# Side-chain swaps in a nanobody against antibiotic biosynthesis monooxygenase

The target is antibiotic biosynthesis monooxygenase from Actinomycetes.

Target sequence: MKIEKLCAVEQAALTVRPGTQPDFEVAVEKGIDILARADGFRWAHLLHGHEAPDTYVLLVGWDSVEHHTVGFAGSELFVEWRAQIAPFLAGAPTVAHYTPT

Starting nanobody, numbered sequentially along the chain: EVQLVESGGGLVQPGGSLTLSCAASGSIFSRYIFAWYRQAPGKKRELVAEIFIIGLAYYMDSVKGRFTISRDNAKNSVYLQMNSLRAEDTAVYYCAAGLPYGWSDAPAHWGQGTLVTVSS

In silico complex, binder last:
Amino acid sequence: MKIEKLCAVEQAALTVRPGTQPDFEVAVEKGIDILARADGFRWAHLLHGHEAPDTYVLLVGWDSVEHHTVGFAGSELFVEWRAQIAPFLAGAPTVAHYTPT
Amino acid sequence: EVQLVESGGGLVQPGGSLTLSCAASGSIFSRYIFAWYRQAPGKKRELVAEIFIIGLAYYMDSVKGRFTISRDNAKNSVYLQMNSLRAEDTAVYYCAAGLPYGWSDAPAHWGQGTLVTVSS
Repeated sequence: MKIEKLCAVEQAALTVRPGTQPDFEVAVEKGIDILARADGFRWAHLLHGHEAPDTYVLLVGWDSVEHHTVGFAGSELFVEWRAQIAPFLAGAPTVAHYTPT
Repeated sequence: EVQLVESGGGLVQPGGSLTLSCAASGSIFSRYIFAWYRQAPGKKRELVAEIFIIGLAYYMDSVKGRFTISRDNAKNSVYLQMNSLRAEDTAVYYCAAGLPYGWSDAPAHWGQGTLVTVSS
């Protein structure tokens, strides 16, 4: 049994303002440093959309869904994250959670 | 389902004060970020104030020092204390709510609004 099958994967779909992709990617690097201080954080990967170049997916590994949706979301770290990322966003993120099989 | 009902709007003289209230239905009040928006006639709706779950608040520049947003988790209510009101504060004020990780510039839930008129 792998420890990864006992985790939750956050998928956040992000659309950025056109022309801001390089600066957004730098901001996400700083944002991942913020995430890394959160209880239950495991890993994060930013994916750039191929079909729509202003789109991204951020994948985040958490010990549980609640570490993201209750712990992180209700913390000062979330306020720092929001300040870092939100200036680049063209609209609301779409967030879902998955369990590895 | 989350429902938001604003109250406390009315006519007030310049320099006066009003307190707006937003009653939120639903058992998940404590998981939402809340905000007050306003829309004056012929203008775009604009963010006035926002309050995070931890209680930290943000304000648009023109209301800083005059307006205070607060939340009371026990009463499922959000408040906007508006002091030193000016004619340019005349607008319909909306309470809005969204989950933190899905929140951006488009909160998921909106009240019907309460009118504030600042006039002599």

Nothing here is measured in an experiment; all structures and binding outcomes are computed predictions.

## Mutant 1: I54L

The template, meaning the best design so far, is at first the starting nanobody. Its CDR2 residue I54 rests against target S75 and E76. Might the I54L mutant be expected to bind more poorly?

Prediction: Yes, poorer binding is expected. The mutant cannot be placed reliably on the target. Leucine matches isoleucine in size but branches farther from the backbone, so shape may matter here.

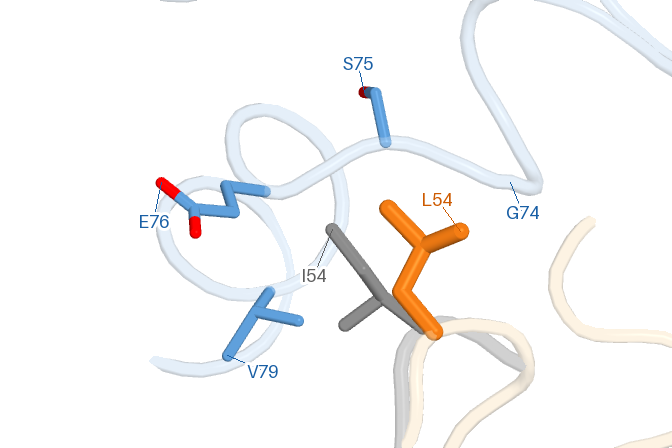
I54L laid onto the template's pose near target G74, S75, E76 and V79, with the old side chain gray, the new one orange and target residues blue. Here and below, any dashes link polar atoms that lie close in one sampled model; the discussion ignores those that don't recur across predictions.

## Mutant 2: I53V

Binder I53, also in CDR2, lies against G74 in a target helix. With I53V, is predicted binding tightened or loosened?

Prediction: Loosened, by the look of it, so I53 stays. No dependable bound arrangement emerges. Glycine offers no side chain to meet, and the shorter valine may fail to reach its backbone.

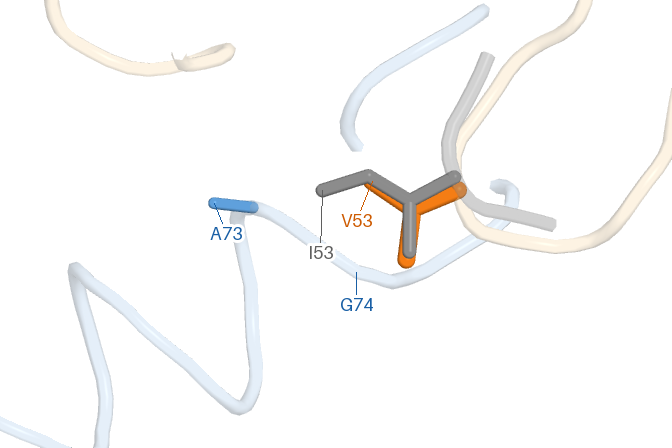
I53V beside target A73 and G74.

## Mutant 3: I54V

If binder I54, which contacts target S75 and E76, becomes valine, is the nanobody expected to hold on more firmly?

Prediction: Yes, more firmly, and I54V enters the template. V54 keeps the same partners. Valine preserves isoleucine's branching next to the backbone with one carbon fewer, which plausibly fits better where the target's loop meets a helix.

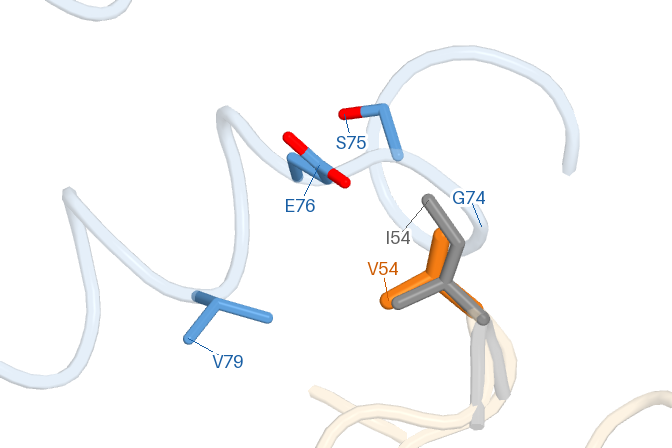
I54V with target G74, S75, E76 and V79.

## Mutant 4: I53P

Proline replaces binder I53, the residue against target G74. True or false: the I53P mutant is predicted to bind less tightly than the template.

Prediction: True, it should bind less tightly, and the swap is dropped. P53 still meets target G74. Elsewhere, binder S104 gains contact with target A92, while binder I33 loses its packing against target F78. Proline's constrained backbone may shift how the nanobody sits.

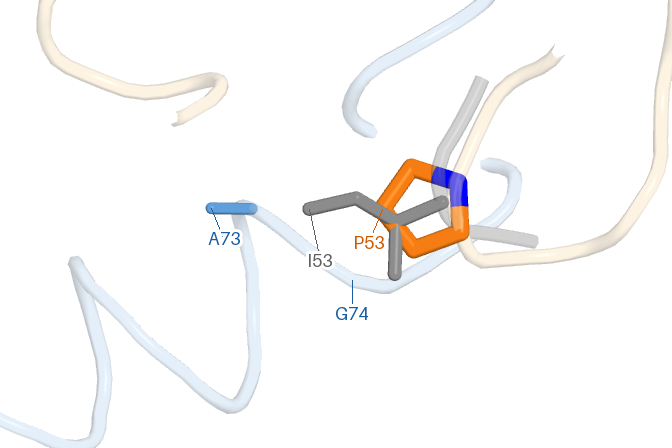
I53P beside target A73 and G74.

## Mutant 5: V54K/L56V

In CDR2, V54 touches target S75 and E76, and binder L56 leans on target E76 and V79. How is modelled binding affected by V54K/L56V?

Prediction: Negatively, by a large margin, so neither swap is kept. The complex is too uncertain to show contacts. Lysine could in principle pair with target E76, but may be too long for this spot. Its effect cannot be separated from that of shortening binder L56.

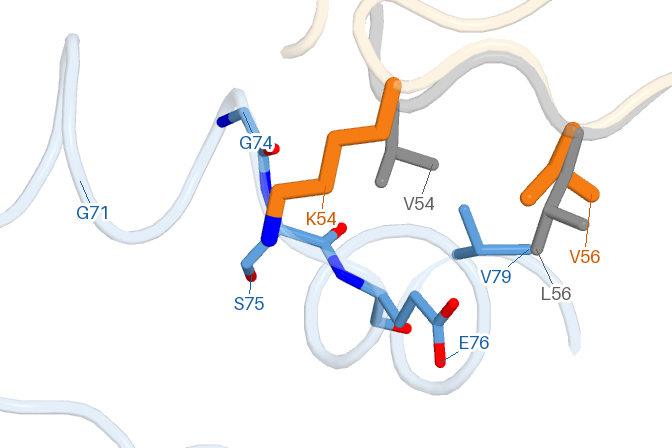
V54K/L56V laid onto the template's pose, with target G71, G74, S75, E76 and V79.

## Mutant 6: I33Q/I53F

Binder I33, in CDR1, contacts target F78, while binder I53 contacts target G74. Does predicted binding for I33Q/I53F match, exceed or fall short of the template's?

Prediction: It falls far short, and the template stands. No convincing placement is found. A polar amide beside the target's aromatic ring could be responsible, as could a bulky ring against the target's backbone, or both.

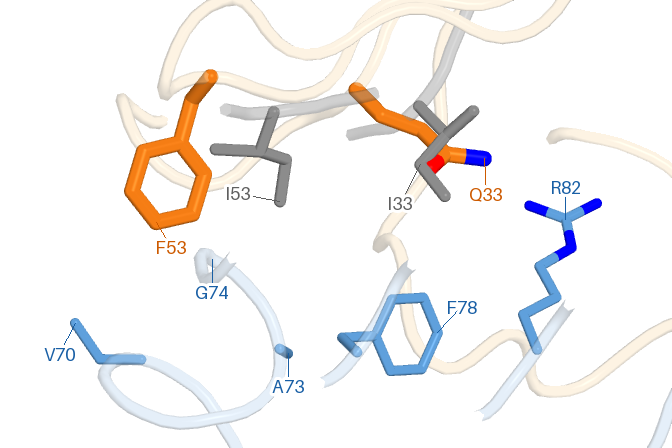
I33Q/I53F among target V70, A73, G74, F78 and R82.

## Mutant 7: G98L

Binder G98, in CDR3, has no consistent contact with the target. Might G98L be expected to bind more poorly?

Prediction: No; binding should be similar, and the template keeps glycine. L98 finds no lasting partner either, so the added bulk probably lies outside the interface.

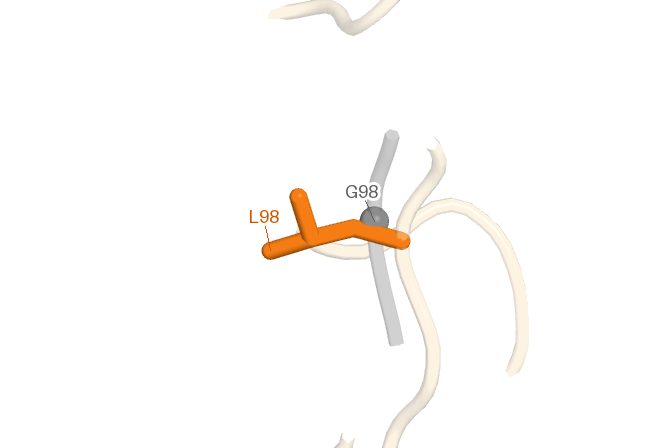
G98L, with no target residue close enough to be drawn.

## Mutant 8: A106L

Farther along CDR3, A106 just grazes A92 in a target loop. With A106L, is computed binding tightened or loosened?

Prediction: Seemingly neither, so A106 remains. Leucine makes no persistent target contact. A larger hydrophobic group presumably earns nothing without a surface to bury itself against.

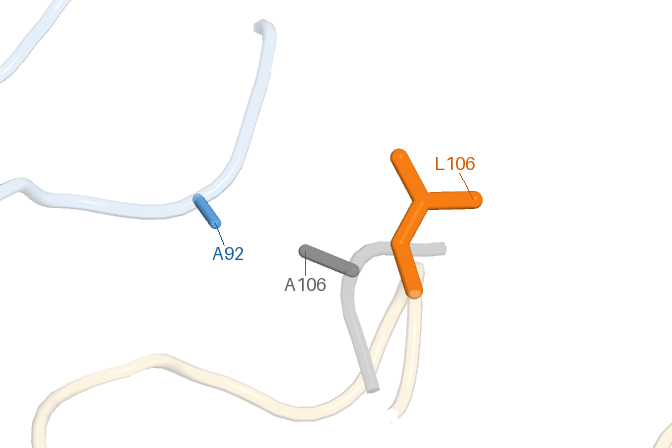
A106L near target A92.

## Mutant 9: P100L

Binder P100, in CDR3, nestles against the helical target residues A73 and F78. With leucine there, is the nanobody expected to hold on more firmly?

Prediction: No, far less firmly, and P100 stays. The mutant has no trustworthy bound pose. Since leucine is also nonpolar, the loss suggests a need for proline's compact ring or its restraint on the loop.

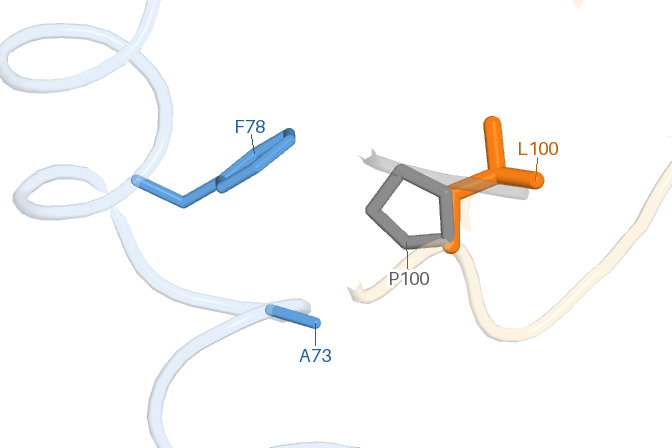
P100L with target A73 and F78.

## Mutant 10: A106W

Tryptophan replaces binder A106, which only brushes target A92. True or false: A106W is predicted to bind less tightly than the template.

Prediction: False; binding should be roughly equal, and the template is unchanged. Even this large ring does not settle against the target. Like leucine, it probably points into solvent at the interface's edge.

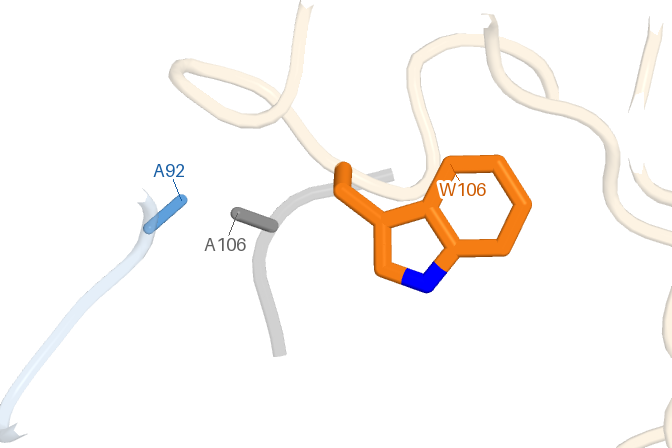
A106W near target A92.

## Mutant 11: P100E

Glutamate takes the place of binder P100, which sits against target A73 and F78. How is predicted binding affected by P100E?

Prediction: Negatively and strongly, so the swap is discarded. No contacts can be assigned with confidence. Burying a charge beside nonpolar residues is costly, but leucine also fares badly, so losing proline may be the shared cause.

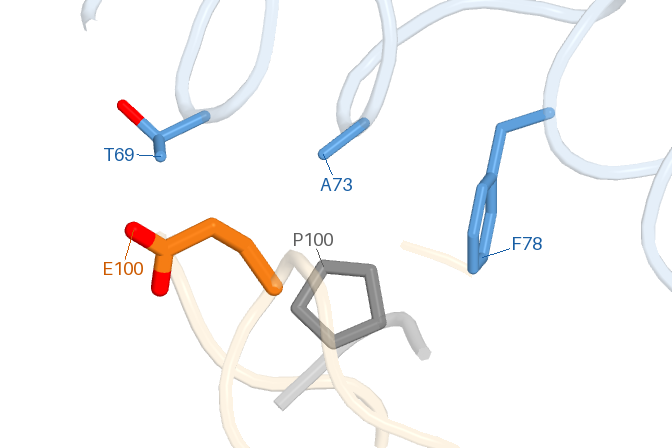
P100E with target T69, A73 and F78.

## Mutant 12: L56T

Binder L56 lies across E76 and V79 on a target helix. Does modelled binding for L56T match, exceed or fall short of the template's?

Prediction: It exceeds it, and the template now carries I54V/L56T. T56 forms a hydrogen bond to target E76 and stays against target V79. Threonine seems suited to this mixed surface, offering a hydroxyl to the acidic residue and a methyl group to the nonpolar one.

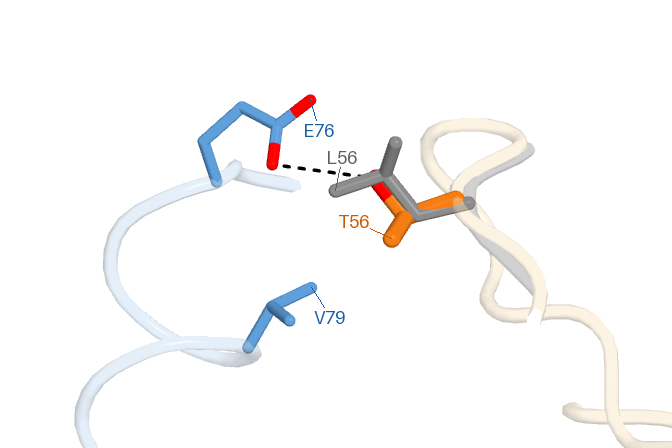
L56T beside target E76 and V79.

## Mutant 13: P100Y/Y101H

Binder P100 contacts target A73 and F78, and its CDR3 neighbour Y101 rests on target T69. Might P100Y/Y101H be expected to bind more poorly?

Prediction: Yes, much poorer binding is expected, and neither swap carries forward. The mutant's position on the target is unresolved. Earlier swaps suggest that removing proline could suffice to explain this, leaving histidine's own effect unknown.

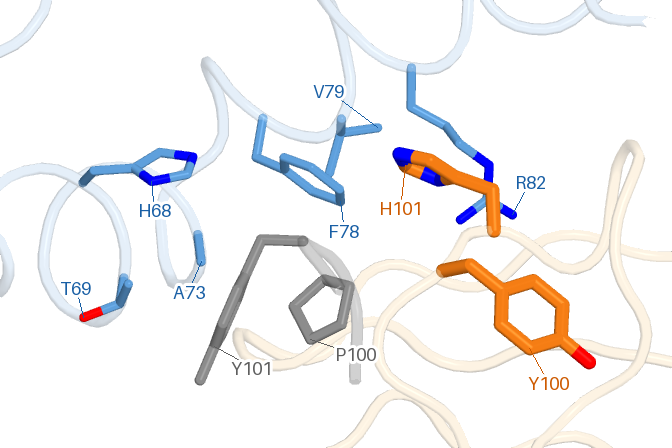
P100Y/Y101H laid onto the template's pose, with target H68, T69, A73, F78, V79 and R82.

## Mutant 14: I53P

Binder I53 still lies against target G74, now in a template containing T56. With I53P in this setting, is predicted binding tightened or loosened?

Prediction: Loosened again, by the look of it, so isoleucine stays. P53 only skims target A73 and G74. Together with the valine result, this suggests that isoleucine's reach helps it cover this part of the helix.

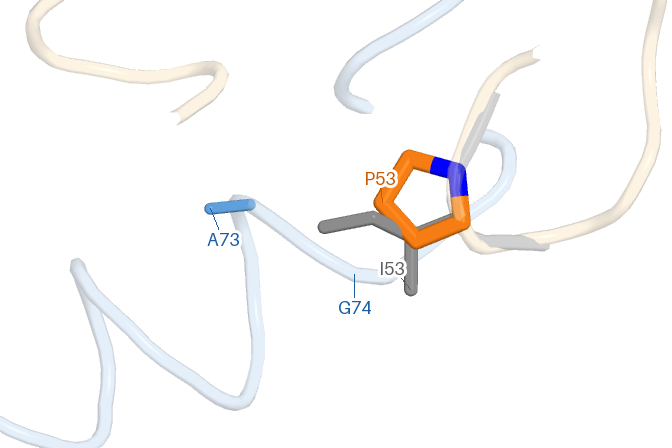
I53P with target A73 and G74.

## Mutant 15: R31I/D105F

Binder R31 in CDR1 lightly touches target V70, and binder D105 in CDR3 grazes target A92. Given R31I/D105F, is the nanobody expected to hold on more firmly?

Prediction: No, far less firmly, and both swaps are dropped. No reliable complex emerges, and the faint original contacts do not explain so large a loss. Each swap trades a charge for a hydrophobic group, but neither is tested alone.

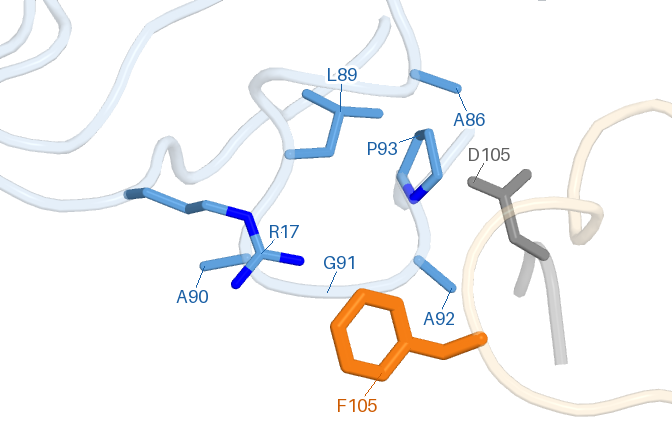
The D105F swap with target R17, A86, L89, A90, G91, A92 and P93.

## Mutant 16: V54I

Binder V54, against target S75 and E76, returns to the starting isoleucine. True or false: V54I is predicted to bind less tightly than the template.

Prediction: True, it should bind less tightly, so valine remains. I54 touches the same residues, but binder T56 loses its hydrogen bond to target E76. The extra carbon may crowd this corner. That bond is unlikely to be the whole explanation, because valine is also favored when position 56 is leucine.

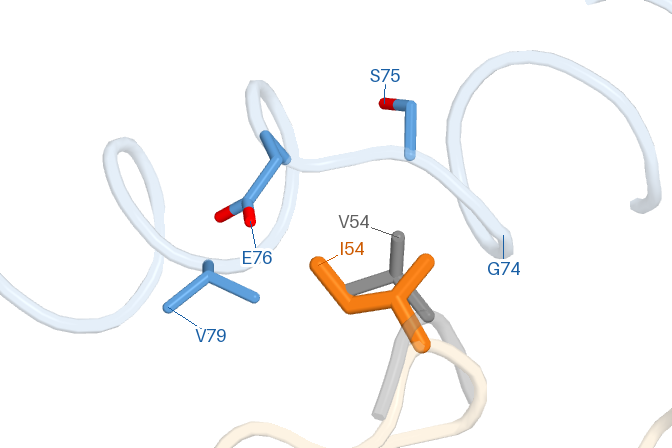
V54I with target G74, S75, E76 and V79.

## Mutant 17: P100F

An aromatic ring replaces binder P100, whose partners are target A73 and F78. How is computed binding affected by P100F?

Prediction: Very negatively, and the template keeps proline. Stacking with target F78 is conceivable, but no credible bound structure supports it. Aliphatic, acidic and aromatic replacements all fare badly, which points to proline's small size or backbone geometry.

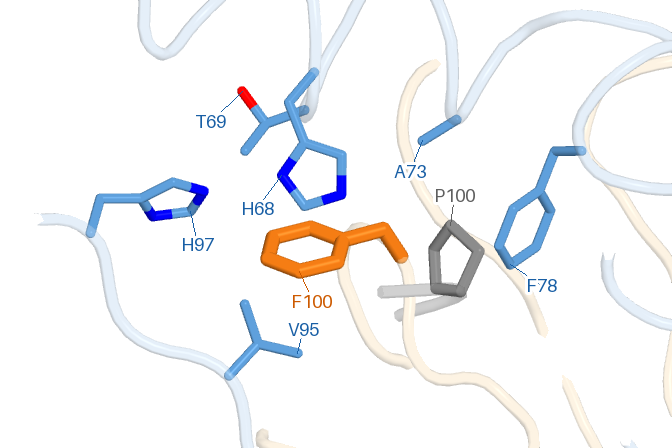
P100F among target H68, T69, A73, F78, V95 and H97.

## Mutant 18: Y58F

Binder Y58, in CDR2, makes only glancing contact with target V79 in the template. Does predicted binding for Y58F match, exceed or fall short of the template's?

Prediction: It exceeds it, making the template I54V/L56T/Y58F. F58 sits more fully against target V79. Without the hydroxyl, which prefers water or a polar partner, the ring may settle more easily onto this nonpolar side chain.

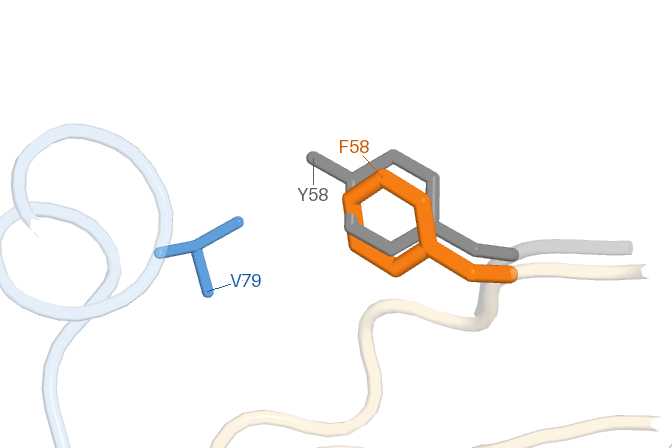
Y58F beside target V79.

## Mutant 19: I33L/G102L

In this template, binder I33 only brushes target F78 and R82, and binder G102 in CDR3 skims target A92 and P93. Might I33L/G102L be expected to bind more poorly?

Prediction: No; it should bind better, and both swaps are kept. L33 has just a light touch on target R82, while L102 packs against V95 on a target strand. That new hydrophobic contact is a plausible contributor, but neither swap is tested alone, so the gain belongs to the pair.

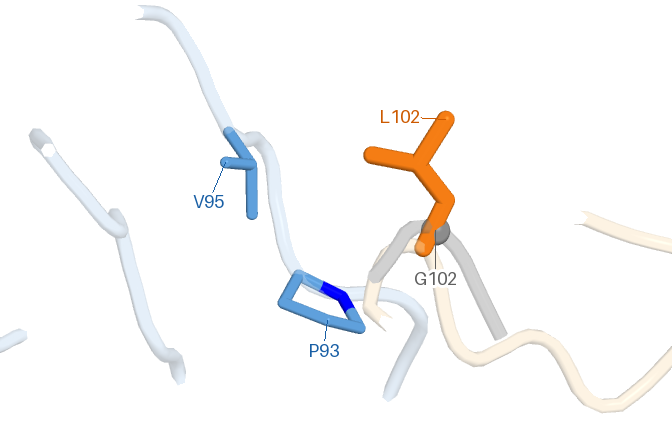
The G102L swap with target P93 and V95.

## The resulting design: I33L/I54V/L56T/Y58F/G102L

The best design overall carries these five swaps. It is predicted to bind far better than the starting nanobody, and its interface is modelled with confidence.

Final sequence: EVQLVESGGGLVQPGGSLTLSCAASGSIFSRYLFAWYRQAPGKKRELVAEIFIVGTAFYMDSVKGRFTISRDNAKNSVYLQMNSLRAEDTAVYYCAAGLPYLWSDAPAHWGQGTLVTVSS

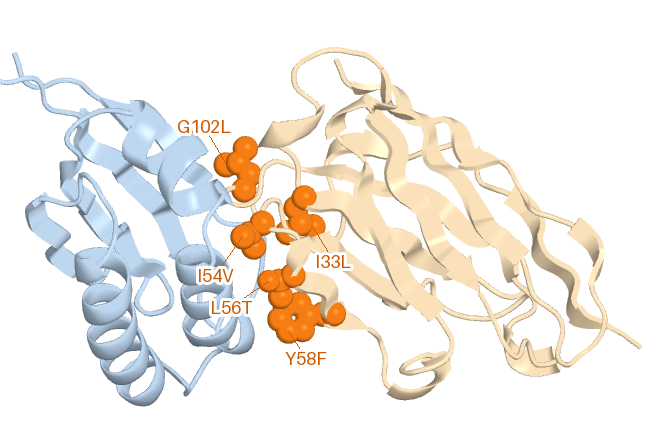
The whole final complex, with the target pale blue, the binder pale orange and the side chains that differ from the start as orange spheres.

## What this target wants from a binder

The predictions favor a closely fitted CDR2 along the mostly helical target stretch from G74 to V79. Binder position 53 prefers isoleucine against target G74, and position 54 prefers the smaller valine against target S75 and E76. Threonine at binder position 56 serves both the acidic E76 and the nonpolar V79 of the target, while phenylalanine at 58 adds packing on that same valine.

In CDR3, the predictions strongly favor proline at 100, against target A73 and F78. Leucines at binder positions 33 and 102 are favored as a pair, with L102 reaching target V95.

Other contacts in the final model are never tested individually. Binder E50 forms a salt bridge with target R82, and binder R31 hydrogen-bonds to target T69. Among the binder's aromatic residues, F52 covers target F78, V79 and R82; Y101 meets target H68, T69 and V95; and W103 lies against target R82, A86, L89 and P93. Keeping these is reasonable, though they may not be the best possible choices.

On the binder, the predictions argue against replacing P100, shortening I53, or putting leucine or isoleucine at 54. They also strongly disfavor V54K/L56V, I33Q/I53F and R31I/D105F as pairs. Hydrophobic bulk at 98 or 106, where it finds no steady partner on the target, brings no predicted gain.